# Fitting an antibody to a helical face of an ABM domain

This site on an ABM domain-containing protein from Eggerthellaceae mixes two kinds of chemistry. Nonpolar side chains lie among lysines, glutamates and an arginine, so a binder must cover greasy surface without stranding charges away from water. All structures and binding effects described here are computed, not measured.

Target: MIKVVANHVVLESRIDEFLEAGRQMIEASSNDVGNVHYTLNKNVQRGNEFAIIEMWESQEALAAHMESDHFKKYAPLMGSMLVEEPAIDVYEEV

Starting antibody Fv: VH: DVQLQESGPGLVKPSQSLSLTCSVTGYSVSSYYAWNWIRQFPGNKLEWMGYIFYMGITNYNPSLKNRVSITRDTSKNQFFLKLNSVTAEDTARYYCTRYQYPNDYWGQGTLVTVSA VL: DIVMTQSQKFMSTSVGDRVSITCKASQNIKLFLAWYQQKPGQSPKLLIYSVSNRDTGVPDRFTGSGSGTDFTLTINNMKSEDLADYFCQQMDGTPMTFGAGTKLELK

Numbering runs sequentially along each chain. HC and LC mark the antibody's heavy and light chains, and residues without a prefix belong to the target. Each mutant is compared with the parent, the best design so far.

## The HC loops around Pro76 and Glu85

HC Y51E/LC N53L replaces a tyrosine that hydrogen-bonds to the Lys72 backbone and rests on Pro76, plus an asparagine grazing Ser13. Predicted affinity decreases. No reliable pose emerges, perhaps because glutamate can neither cover proline like a ring nor donate that hydrogen bond.

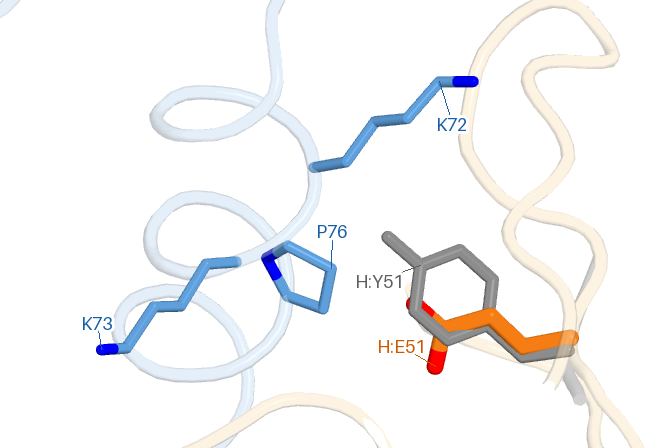
HC Y51E near Lys72, Lys73 and Pro76, with the old side chain gray, the new one orange and target residues blue. Dashes in these pictures mark polar contacts in a single prediction; the text follows the consensus of the predictions, so the two can differ.

In HC Y32H/Y99F, HC Tyr32 starts against Ala75, Gly79, Glu85, Pro86 and Ile88, with a backbone hydrogen bond to Glu85, while HC Tyr99 covers Pro76, Leu77 and Ser80. The pair is predicted to diminish binding sharply. The binding geometry becomes uncertain; a smaller, more polar histidine may cover that broad patch poorly.

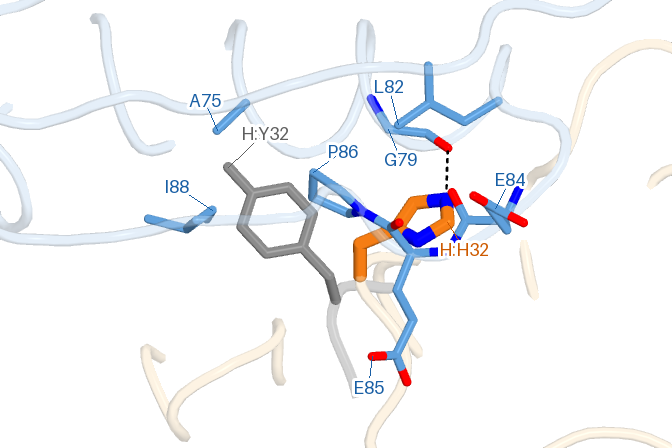
HC Y32H near Ala75, Gly79, Glu85, Pro86 and Ile88.

HC Y32Q/Y33R changes the same HC Tyr32 and its neighbor, which brushes Gly79, Glu84 and Glu85. Predicted affinity decreases steeply, with no dependable pose. Arginine might seem suited to the glutamates, but any attraction apparently fails to offset losing two rings.

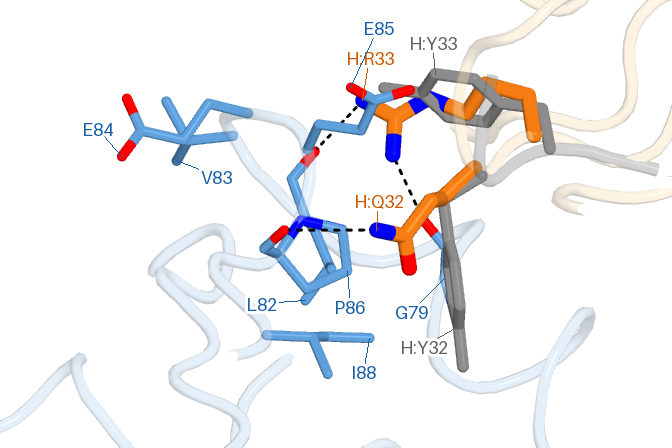
HC Y32Q/Y33R near Gly79, Glu84, Glu85 and Pro86.

HC Y51H/I57T alters the tyrosine on Lys72 and Pro76 and an isoleucine lying against Met66, Phe71 and Lys72. This is predicted to destabilize the complex greatly. Its placement is unresolved, and both changes plausibly give up nonpolar contact.

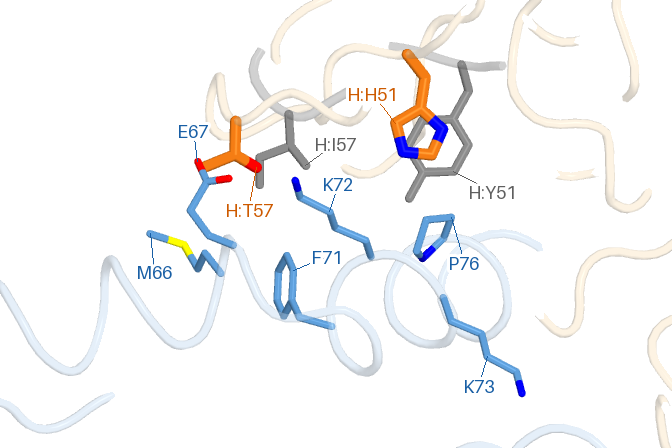
HC Y51H/I57T near Met66, Phe71, Lys72 and Pro76.

HC Y32K/I57P revisits the ring beside Pro86 and the isoleucine on Met66 and Phe71. Predicted affinity decreases heavily, and the model settles on no clear arrangement. Lysine lacks a flat face, while proline could distort the loop.

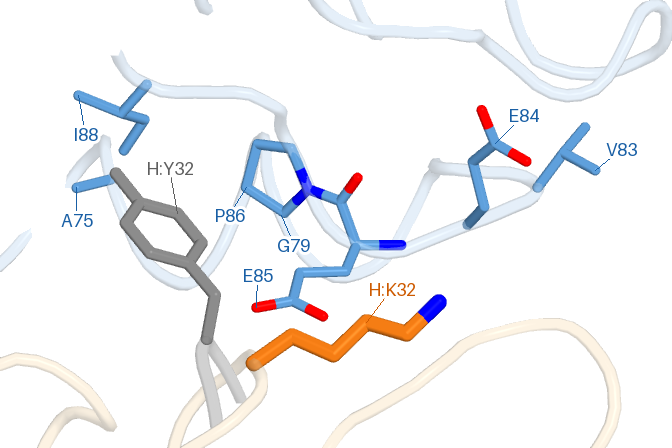
HC Y32K near Ala75, Gly79, Glu85, Pro86 and Ile88.

## Both chains across the helices

HC F53V/LC K30Y exchanges a phenylalanine touching Phe71, Ala75 and Pro76, and a lysine against Glu20 and Gln24. The mutant is predicted to diminish binding severely. With no trustworthy pose, one can only guess that valine reaches too little surface or that the lysine's charge is missed.

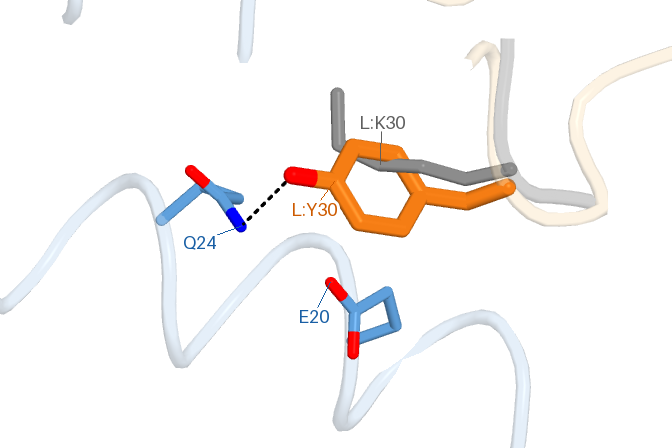
LC K30Y near Glu20 and Gln24.

LC S50A/G93L removes a hydroxyl bonded to Glu17 and enlarges a glycine that skims Lys73. Predicted affinity decreases. LC Ala50 now touches Glu17 and LC Leu93 meets Lys73, but these contacts probably do not repay the lost hydrogen bond to a carboxylate.

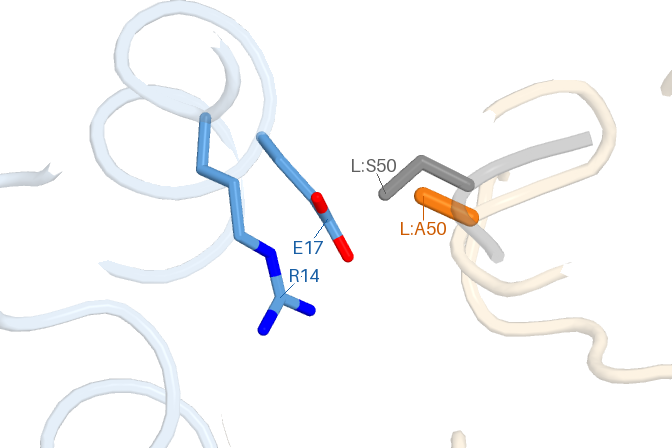
LC S50A near Arg14 and Glu17.

HC Y32H/LC Y49R pairs histidine at the Pro86 patch with a change to a framework tyrosine that bonds to Ser13 and leans on Arg14. The combination is predicted to destabilize the complex markedly. No credible pose results; besides the smaller HC ring, a positive charge facing Arg14 could hurt.

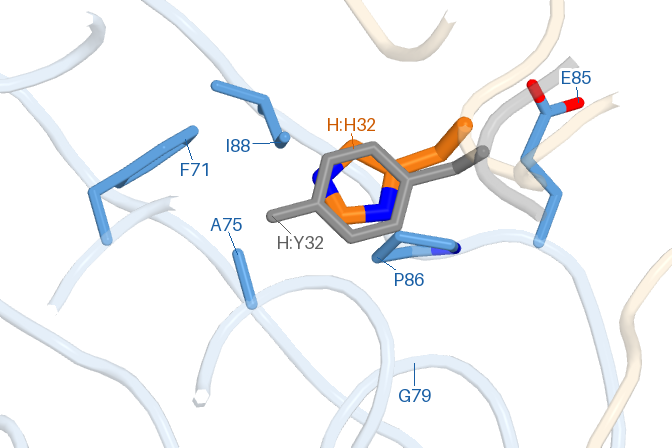
HC Y32H near Ala75, Gly79, Glu85, Pro86 and Ile88.

HC F53Y/Y101V adds a hydroxyl to the ring on Phe71, Ala75 and Pro76. It also replaces HC Tyr101, which lies on Arg14 and makes backbone hydrogen bonds with Arg14 and Ser80. Predicted affinity decreases drastically, leaving the pose undefined. The hydroxyl may fit badly in nonpolar surroundings, or valine may disturb CDR-H3.

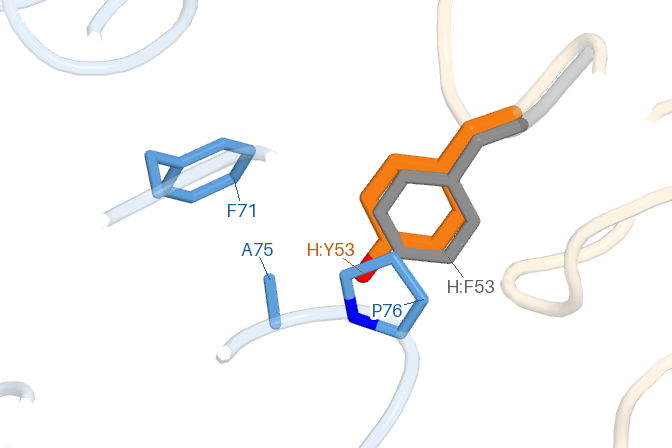
HC F53Y near Phe71, Ala75 and Pro76.

HC D104E/LC F32Y lengthens an aspartate with no steady target contact and adds a hydroxyl to a ring touching Glu17, Glu20, Ala21 and Leu77. This is predicted to boost binding, and both changes enter the parent. HC Glu104 stays clear of the target, and LC Tyr32 retains only Leu77. Contacts also disappear between HC Met55 and Met66, HC Pro102 and Leu11, and LC Leu31 and Glu17. Tyrosine may suit this acidic edge, but the contacts do not explain the gain.

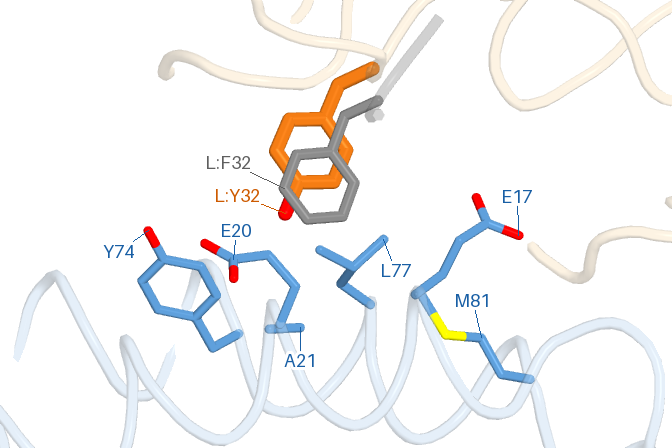
LC F32Y near Glu17, Glu20, Ala21 and Leu77.

## CDR-H2 and the LC edge

HC Y54R/LC Y49W replaces the tyrosines resting on Ile88 and Arg14, respectively. Predicted affinity decreases substantially, and no convincing pose is found. Arginine is a doubtful partner for isoleucine, and tryptophan may be too bulky for its site.

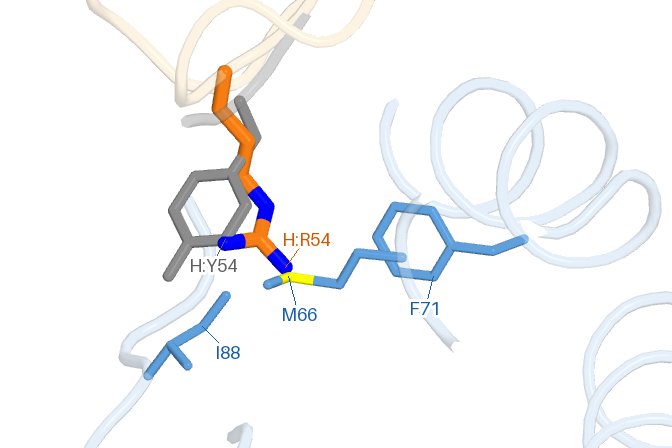
HC Y54R near Met66, Phe71 and Ile88.

HC I57A/LC D92E trims the isoleucine on Met66, Phe71 and Lys72, and extends an aspartate that holds Lys73 through a salt bridge and a backbone hydrogen bond. The changes are predicted to destabilize the complex strongly. The docking is indeterminate. Alanine likely leaves a gap, and glutamate, despite keeping the charge, may misplace it.

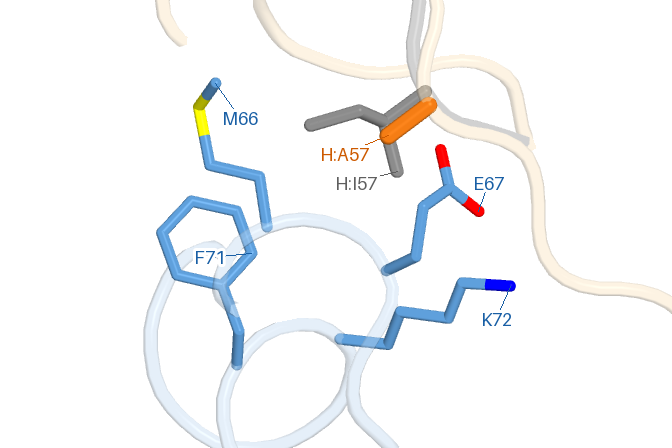
HC I57A near Met66, Phe71 and Lys72.

HC N59S/LC G93F shortens an asparagine against Lys72 and puts a ring on a glycine that now lacks steady contact. Predicted affinity increases, so both changes are carried forward. HC Ser59 still meets Lys72, while LC Phe93 only grazes Lys73. These contacts reveal little about why, although the gain hints that bulk at LC position 93 was not itself the earlier leucine mutant's problem.

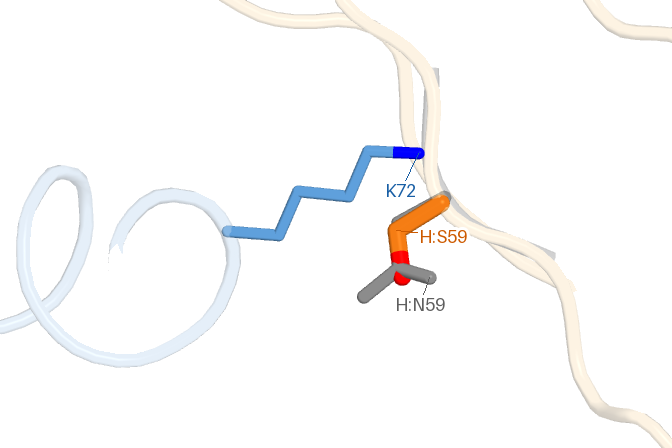
HC N59S beside Lys72.

## The rim around Met66, Ile88 and Ser80

HC S30T/M55R changes two residues with no consistent target contact in this parent. The pair is predicted to diminish binding. HC Thr30 remains uninvolved and HC Arg55 reaches Met66, possibly paying to bring a charge against a nonpolar side chain.

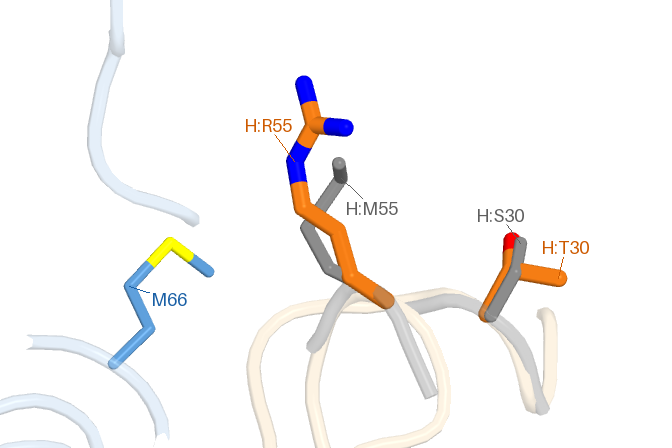
HC S30T/M55R with Met66.

HC Y33F/Y54S strips the hydroxyl from a ring brushing Gly79 and shrinks the tyrosine on Ile88. Predicted affinity decreases by a wide margin. HC Phe33 settles against Gly79, but HC Ser54 loses Ile88. Hydrogen bonds from HC Tyr27 to Glu85 and LC Ser50 to Arg14 also vanish, suggesting a shift across the interface.

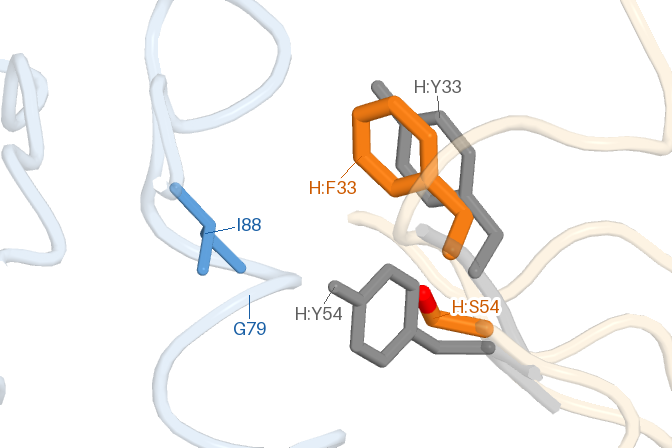
HC Y33F/Y54S near Gly79 and Ile88.

HC M55R/Q100E combines arginine at the disengaged methionine with a change to a glutamine just reaching Ser80. It is predicted to diminish binding considerably. No firm pose emerges; two new charges without obvious partners may be costly to remove from water.

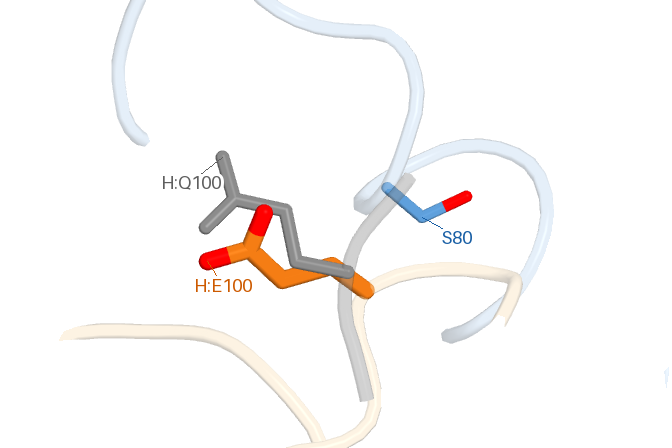
HC Q100E beside Ser80, laid onto the earlier design's pose.

HC I57P/LC M91Q replaces the isoleucine, now on Met66 and Lys72, and a methionine lightly touching Lys73. Predicted affinity decreases sharply, without a well-defined pose. As with threonine and alanine at HC position 57, lost nonpolar bulk is a plausible cause.

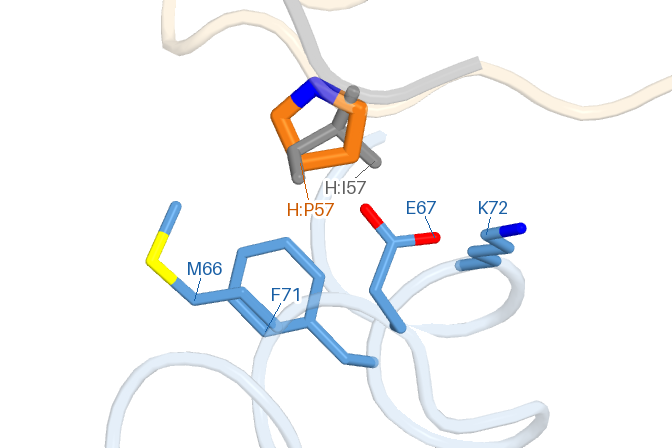
HC I57P near Met66, Phe71 and Lys72.

## What the target wants

The best design carries HC N59S/D104E and LC F32Y/G93F. Its predicted affinity is far above the start's, with moderate confidence in the modelled interface.

Final antibody: VH: DVQLQESGPGLVKPSQSLSLTCSVTGYSVSSYYAWNWIRQFPGNKLEWMGYIFYMGITSYNPSLKNRVSITRDTSKNQFFLKLNSVTAEDTARYYCTRYQYPNEYWGQGTLVTVSA VL: DIVMTQSQKFMSTSVGDRVSITCKASQNIKLYLAWYQQKPGQSPKLLIYSVSNRDTGVPDRFTGSGSGTDFTLTINNMKSEDLADYFCQQMDFTPMTFGAGTKLELK

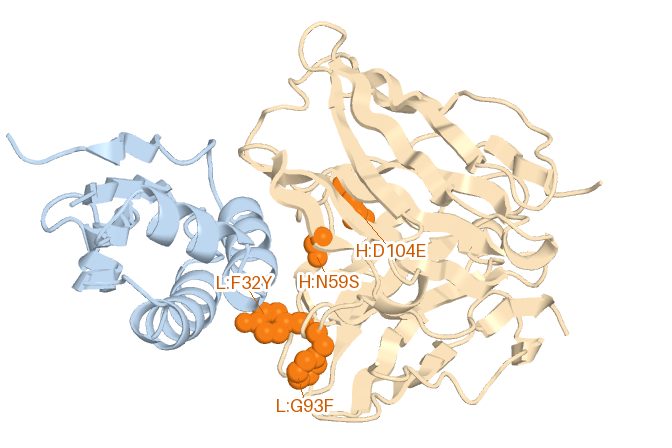
The whole final complex, with the target pale blue, the binder pale orange and side chains that differ from the start as orange spheres.

The predictions favor aromatic cover over the nonpolar surface: HC Tyr32 on Ala75, Gly79, Pro86 and Ile88, HC Tyr51, Phe53 and Tyr99 around Pro76, and HC Tyr54 on Ile88. They also favor branched, nonpolar HC Ile57 against Met66 and Lys72, with small HC Ser59 alongside.

At the charged edges, the favored design has hydroxyls on HC Tyr27 for Glu85 and LC Ser50 for Arg14 and Glu17, plus acidic LC Asp92 for Lys73. LC Tyr49 and HC Tyr101 engage Arg14, while LC Tyr32 covers Leu77.

The predictions argue against shrinking the HC rings or HC Ile57, adding charge beside nonpolar residues, and trading hydrogen bonds for simple contact. Because every change came with a partner, positions probed repeatedly, especially HC Tyr32 and HC Ile57, give the firmest guidance.